Designing a nanobody against ribosomal protein bL21

A phenylalanine on a strand of bL21, a protein of the bacterial large ribosomal subunit, offers its ring to several side chains of the starting nanobody. Every structure and outcome here comes from computation, not from an assay.

Target: MYAIVESGGKQYKVQEGELFRVELLKSEEGSTLDISDVLAVVDGDNFKFGTPRVEGAKVVCSVLKHDKAKKILVFKYKPKKNYRRKQGHRQPYTLLKVEKIEA

Starting binder: QVKLEESGGGSVQAGGSLRLSCAASGHIYRTKISGWFRQVPGKEREGVARIITDFGPTWYADSVRDRFTISQDNAKNTVYLQMNSLKLEDTAIYYCTLVYRSYSSPSEMKEVWGQGTQVTVSS

In silico complex, binder last:
């Protein structure tokens, strides 16, 4: 069983027990939060799609830490702009653990 | 306000193919779920196919599995339904749907439906 959820404008495929990184949240490390923006719940052949959300569904998560991703070099190629330009960037994120998918 | 415009419907012989298109216009912040439903007059609407925008997971009703393919072009806010090996029982009004976030309330997800397009399959 897995769910498709939205956090910070991005979508994530999640399963119980999974760790995943989301856009930085304000929740405290060690706390629990519920993601109610559930777009789909898939359990074998049983699909529930949001209209607009899957009603009554939530994903219960533990907030493990807030950190920044490893520094990456970003190459952008555009006509006339950003050609072969390198940028250092570290994206802030929150690491979550999926404790339960309630559907 | 977001509007959906279906096209590509019409008449076709059994075993034939059609491709439906659904273009979304208006102030769409982000699209989330696109789908196709169909309705035979006097009966309830039934889901045909759905797709999640970013990942592309798809769902199909058992009656159309392996014959229909849903896809989308996110740059054009357009969703497609390729219908192959059409059968008489596929005759219906086909509606597209879109779940999206609006600019006016980006924390809310909304659902909109098209006007429908007729598909008629003859022997």
């Amino acid at each position: 069983m897995y769910a498709i959820v939205e956090s910070g404008g991005k979508q994530y495929k999640v399963q119980e027990g999974e760790l995943f990184r989301v856009e930085l949240l304000k929740s405290e490390e060690g706390s629990t939060l519920d993601i109610s923006d559930v777009l789909a719940v898939v359990d074998g052949d049983n699909f529930k799609f949001g209209t607009p959300r899957v009603e009554g569904a939530k994903v219960v998560c533990s907030v493990l830490k807030h950190d920044k991703a490893k520094k990456i070099l970003v190459f952008k190629y555009k006509p006339k702009k950003n050609y072969r330009r390198k940028q250092g960037h570290r994206q802030p994120y929150t690491l979550l653990k999926v404790e339960k998918i309630e559907a | 306000q977001v509007k959906l415009e279906e096209s590509g419907g019409g008449s076709v012989q059994a075993g034939g193919s059609l491709r439906l298109s659904c273009a979304a216009s208006g102030h769409i912040y982000r699209t989330k779920i696109s789908g196709w439903f169909r309705q035979v007059p006097g009966k309830e609407r039934e889901g045909v196919a759905r797709i999640i925008t970013d990942f592309g997971p798809t769902w199909y009703a058992d009656s159309v599995r392996d014959r229909f393919t849903i896809s989308q072009d996110n740059a054009k806010n357009t969703v497609y339904l390729q219908m192959n090996s059409l059968k008489l029982e596929d005759t219906a009004i086909y509606y597209c749907t879109l779940v999206y976030r609006s600019y006016s309330s980006p924390s809310e997800m909304k659902e909109v439906w098209g006007q429908g397009t007729q598909v008629t399959v003859s022997s």

Numbering runs sequentially along each chain, not by an antibody scheme. The phenylalanine is target F49, and the site also includes greasy I4, L39, F47 and P52 and acidic E6 and D37. Changes are always in the binder, and each mutant is made from, and compared with, the best design so far.

Problem: Is the interaction likely to be reinforced by I33->L + I52->G + W59->M?

Solution: No, likely undermined. All three original side chains lie against target F49, and the mutant has no reliable pose. Losing a branched chain and an aromatic ring plausibly strips cover from this greasy patch.

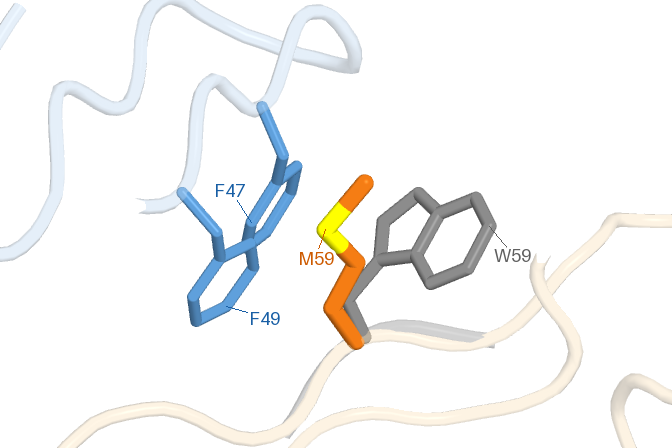
W59->M laid onto the earlier pose beside target F47 and F49, with the old side chain gray, the new orange and the target blue. These views use one predicted model apiece and draw its polar contacts as dashes; only those that persist from model to model count as bonds in the text.

Problem: What would you expect D54->S + F55->L to do to binding?

Solution: Probably nothing. Serine keeps a hydrogen bond to target Q11, and leucine meets target I4, Q11 and Y12 just as phenylalanine does. Neither change is kept.

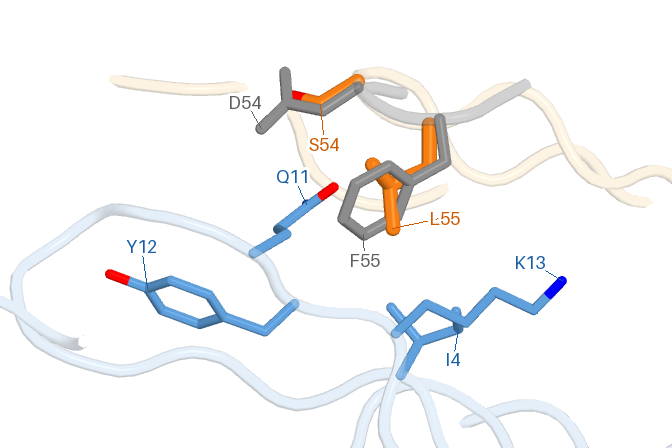
F55->L and D54->S near target I4, Q11, Y12 and K13.

Problem: Is T31->K + D54->M + E111->D predicted to bind more tightly or more loosely?

Solution: More loosely. Originally, T31 grazes target Q11, D54 hydrogen-bonds to it through backbone, and E111 rests on target T51. The mutant cannot be placed reliably, so the cause is unclear.

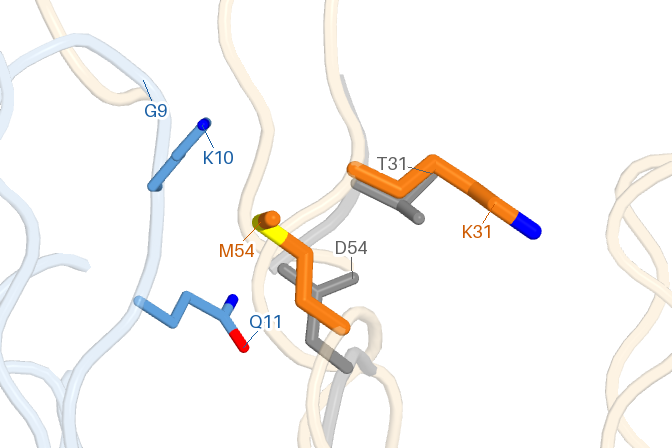
D54->M and T31->K near target G9, K10 and Q11.

Problem: For predicted binding, is K32->L + D54->N an upgrade or a downgrade?

Solution: An upgrade, and both changes carry forward. Position 32 gives up its salt bridge to target E6 but stays against L39, a natural partner for leucine, while binder R30 takes over the bridge. N54 and binder F55 lose steady contact, and binder P57 reaches target I4. Neither change can be credited alone.

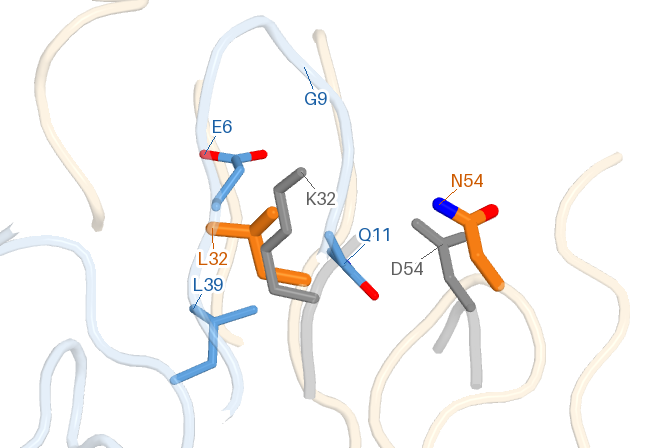
K32->L and D54->N near target E6, G9, Q11 and L39.

Problem: Is V99->S + S107->T + E111->R predicted to be favourable for binding?

Solution: No, unfavourable. The three positions keep their target neighbours, P52, R53 and T51 respectively, and binder N54 and F55 regain contacts. The contacts do not explain the loss, though serine may suit a proline ring less than valine does.

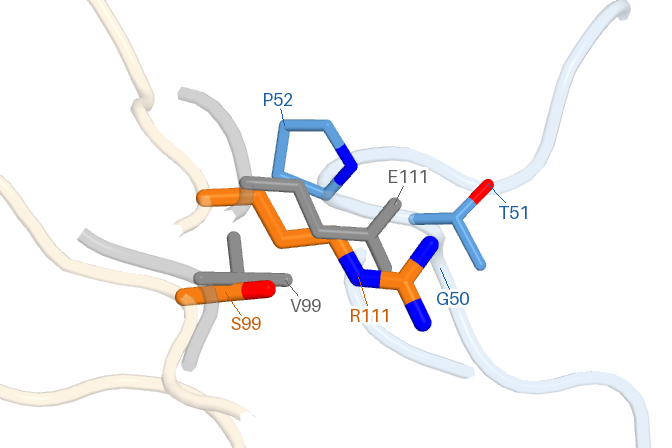
V99->S and E111->R near target G50, T51 and P52.

Problem: Is I52->K + V99->M likely to reinforce the interaction?

Solution: No, likely much undermined, and no dependable pose emerges. I52 sits against target L39 and F49, where burying a charge is probably costly. Methionine may also fit target P52 less well than compact valine.

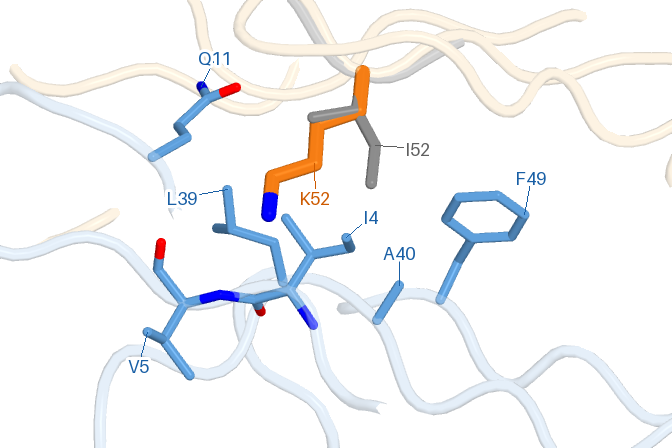
I52->K laid onto the earlier pose near target I4, L39 and F49.

Problem: What should F55->Y + W59->F + K110->Y do to binding strength?

Solution: Probably strengthen it, and all three are kept. Where F55 has no steady contact, Y55 lies against target I4 and K13 and hydrogen-bonds to Q11 through backbone. F59 keeps target F47 and F49 and adds V42, while position 110 still only brushes target P52. The new contacts may outweigh a lost hydrogen bond from binder R50 to target G50.

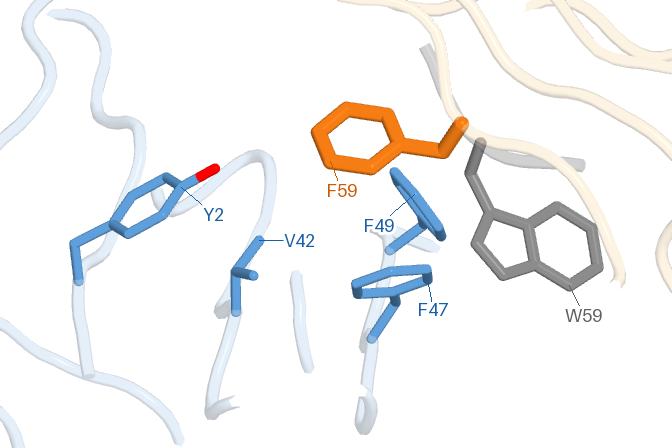
W59->F near target Y2, V42, F47 and F49.

Problem: Should V99->D + R101->K + E111->Q bind more tightly or more loosely?

Solution: Much more loosely, by prediction, with no trustworthy pose. V99 and E111 flank target P52, and R101 forms salt bridges with target E6 and D37. An acid against proline seems a poor match, and lysine may span the two acids less well.

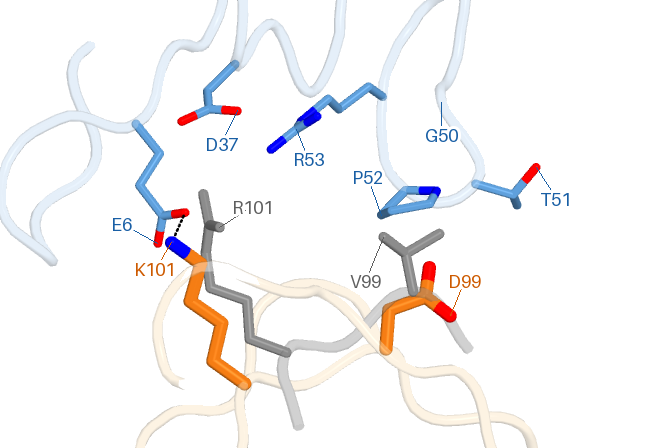
R101->K and V99->D near target E6, D37, P52 and R53.

Problem: Is L32->Y + Y55->E + M109->L a predicted upgrade or downgrade?

Solution: A large downgrade, without a settled pose. L32 and M109 both touch target L39, and Y55 covers target I4. Tyrosine may crowd L39, and glutamate is a poor partner for isoleucine.

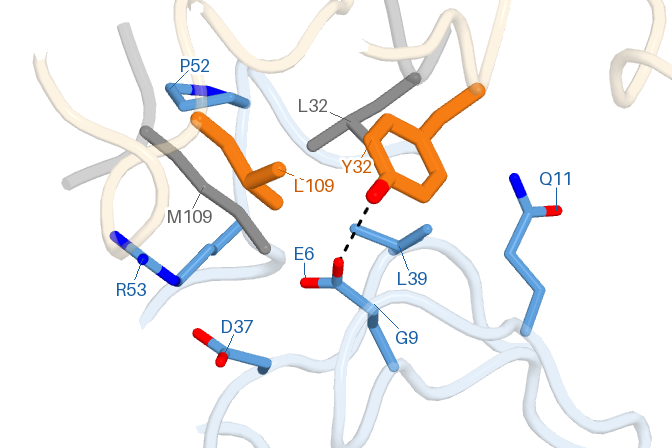
M109->L and L32->Y near target E6, D37, L39, P52 and R53.

Problem: Do the predictions favour R50->K + Y55->H + R101->K?

Solution: No, they go against it. K50 still meets target F49, though binder I52 no longer does. H55 hydrogen-bonds to the backbone of target Q11 but leaves I4 and K13. K101 pairs with target E6 and loses D37, suggesting that arginine's broad charged tip serves the two acids better.

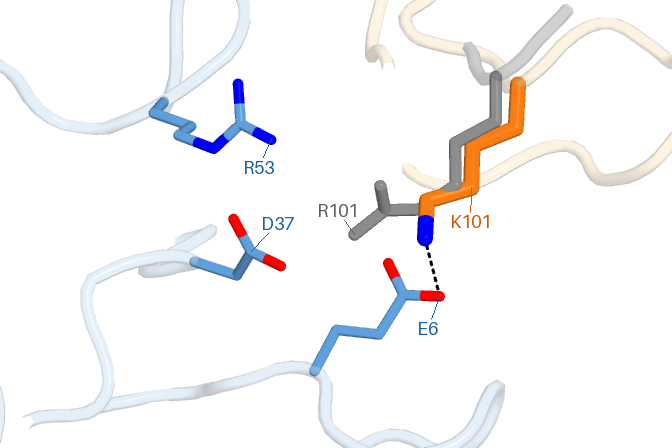
R101->K near target E6, D37 and R53.

Problem: Is binding likely to be reinforced by R101->N + Y110->F + E111->R?

Solution: No, likely badly undermined, and the model finds no convincing pose. Neutral asparagine cannot keep the salt bridges to target E6 and D37. Y110 only skims target P52, but replacing E111, beside target T51 and P52, may add to the harm.

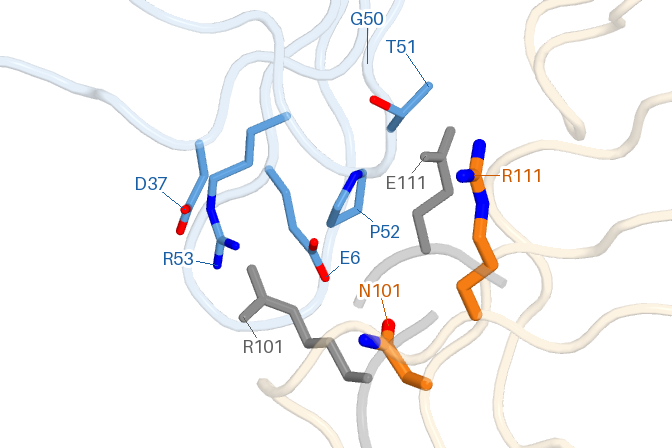
E111->R and R101->N near target E6, D37, T51 and P52.

Problem: What would you expect of Y55->V + R101->I?

Solution: Probably much weaker binding. V55 keeps target I4 but loses K13 and the bond to Q11. I101 merely grazes target E6, and both its salt bridges are gone. New hydrogen bonds from binder R30 and R50 apparently cannot compensate.

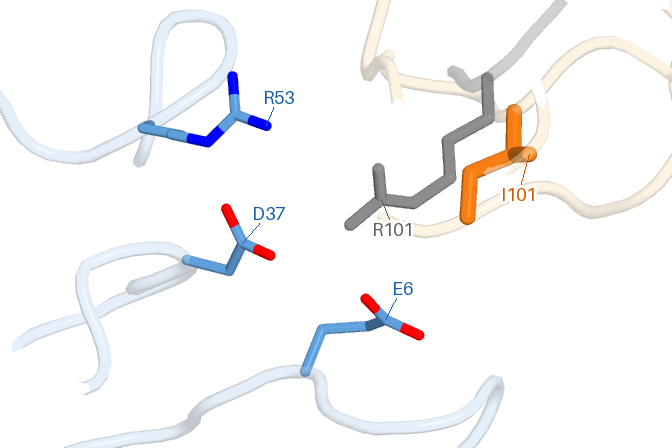
R101->I near target E6, D37 and R53.

Problem: Is I33->R + R50->S + P57->A expected to bind more tightly or more loosely?

Solution: More loosely. R33 reaches target F49 and hydrogen-bonds to the G50 backbone, but abandons L39. S50 still touches target F49, binder I52 slips off it, and position 57 stays marginal beside target I4. Poorer greasy cover is a plausible cause.

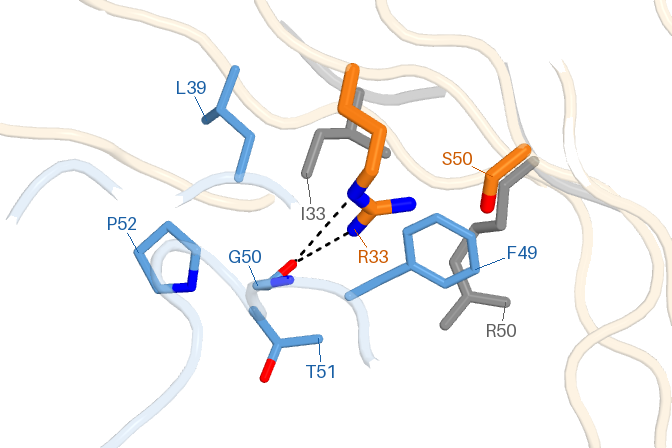
I33->R and R50->S near target L39, F49 and G50.

Problem: For computed binding, is N54->D + Y55->F + M109->L an upgrade or a downgrade?

Solution: A downgrade. D54 gains a backbone hydrogen bond to target Q11, while F55 loses one despite lying against target I4, Q11, Y12 and K13. L109 keeps target P52 and R53 but releases D37 and L39. The contacts single out no culprit.

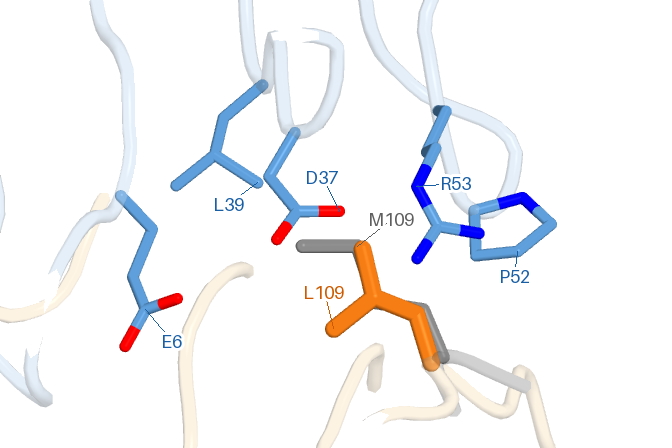
M109->L near target D37, L39, P52 and R53.

Problem: Is F59->W + V99->T + M109->R likely to be favourable?

Solution: No, predicted to be strongly unfavourable, with no reliable placement. The original residues cover greasy surface: target V42, F47 and F49 for F59, P52 for V99, and L39 and P52 for M109. Arginine would probably bring charge onto that surface, next to the like charge of target R53.

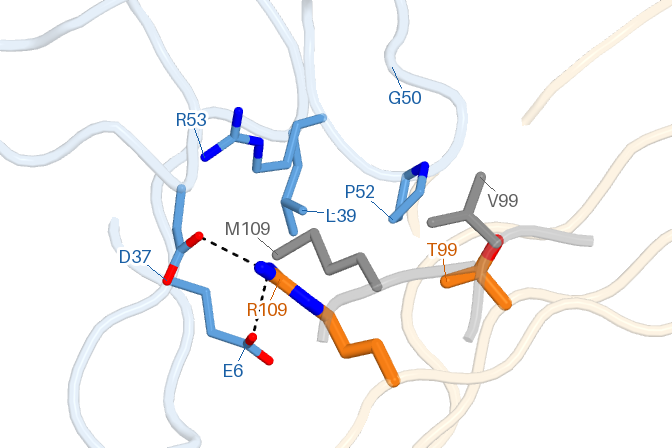
M109->R and V99->T near target D37, L39, P52 and R53.

Problem: Is R30->A + I33->T + R50->F likely to reinforce the interaction?

Solution: No, likely greatly undermined. Alanine loses the salt bridge to target E6 and the contact with G9, which may be the main cost. T33 keeps target L39 and trades G50 for F49, while F50 stays on target F49.

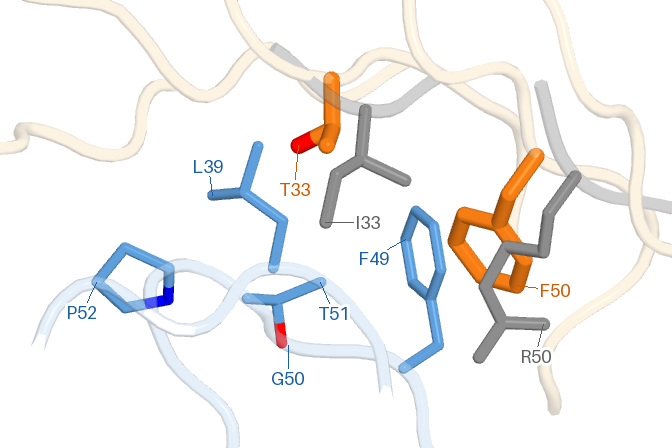
I33->T and R50->F near target L39, F49 and G50.

Problem: What would I33->Y + R50->K + Y110->L be expected to do?

Solution: Probably weaken binding greatly. With no credible pose, one can only infer that tyrosine fits poorly where I33 meets target L39 and G50. The swaps beside target F49 (position 50) and P52 (position 110) may also contribute.

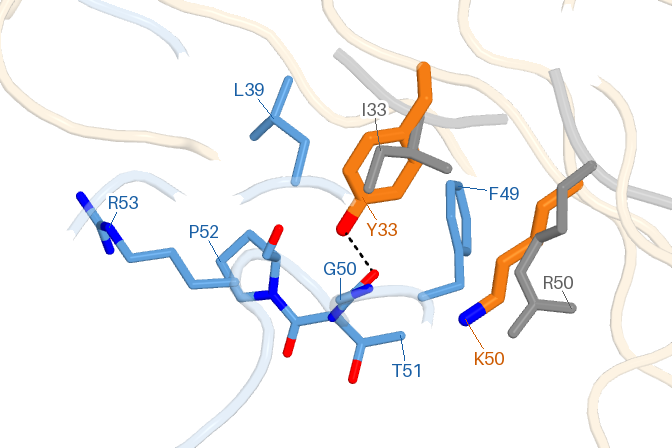
I33->Y and R50->K near target L39, F49, G50 and P52.

Problem: Is P57->L + M109->L predicted to bind more tightly or more loosely?

Solution: Neither; about as well, and it is not kept. Position 57 moves from skimming target I4 to resting on F49, while L109 lets go of target D37 and L39. Gain and loss may cancel.

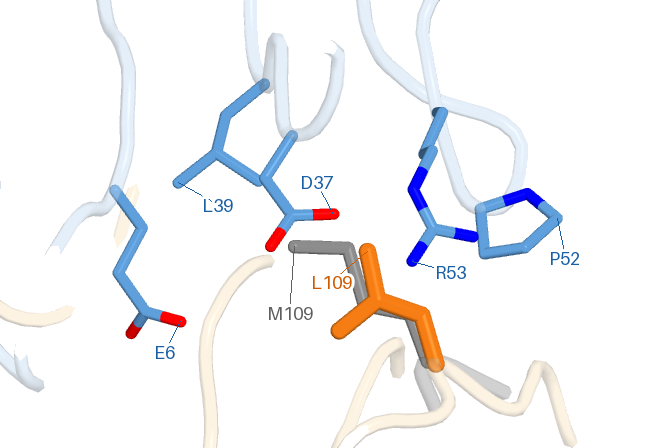
M109->L near target E6, D37, L39, P52 and R53.

Problem: Is P57->L + F59->W + M109->L a predicted upgrade or downgrade?

Solution: An upgrade, and all three are kept. L57 and W59 both lie against target F47 and F49, although position 59 gives up V42. L109 again holds only target P52 and R53, and binder R50 regains its bond to the target G50 backbone. Only tryptophan separates this mutant from the previous one, so it appears to help in this setting, perhaps by seating L57 against both rings.

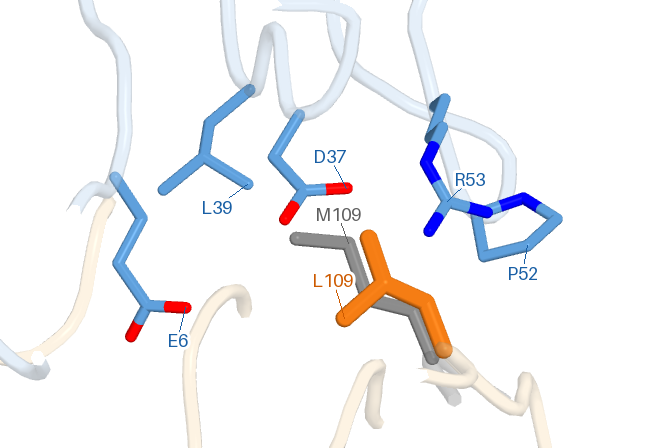
M109->L beside target D37, L39, P52 and R53.

That mutant is the overall best, with a confidently modelled interface and far better predicted binding than the start. It carries K32->L + D54->N + F55->Y + P57->L + M109->L + K110->Y, with the original W59 restored.

Final binder: QVKLEESGGGSVQAGGSLRLSCAASGHIYRTLISGWFRQVPGKEREGVARIITNYGLTWYADSVRDRFTISQDNAKNTVYLQMNSLKLEDTAIYYCTLVYRSYSSPSELYEVWGQGTQVTVSS

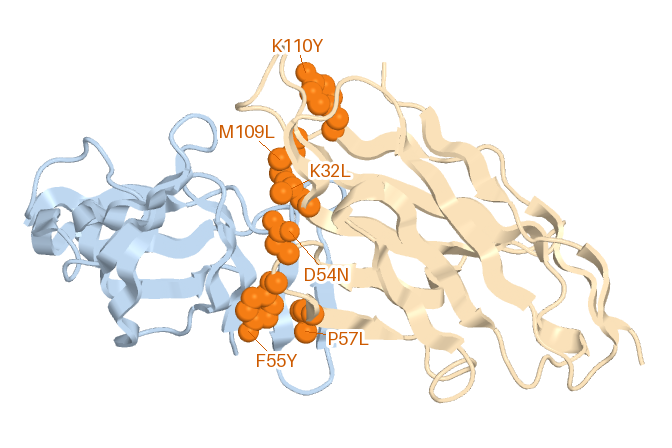
The final complex, target pale blue and binder pale orange, with side chains that differ from the start as orange spheres.

The predictions favour greasy cover for target L39, F47 and F49: binder L32, I33, I52 and L57, with an aromatic ring at 59 and R50 alongside. They favour arginines at binder 30 and 101 facing target E6 and D37, and N54 and Y55 along the strand bearing target Q11 and K13. Around target T51, P52 and R53, they favour binder V99, leucine or methionine at 109, and E111.

Since every mutant combines changes, the cautions are inferences. The predictions argue against removing those arginines, putting charge at binder 33, 52, 99 or 109, or placing bulky tyrosine at 32 or 33.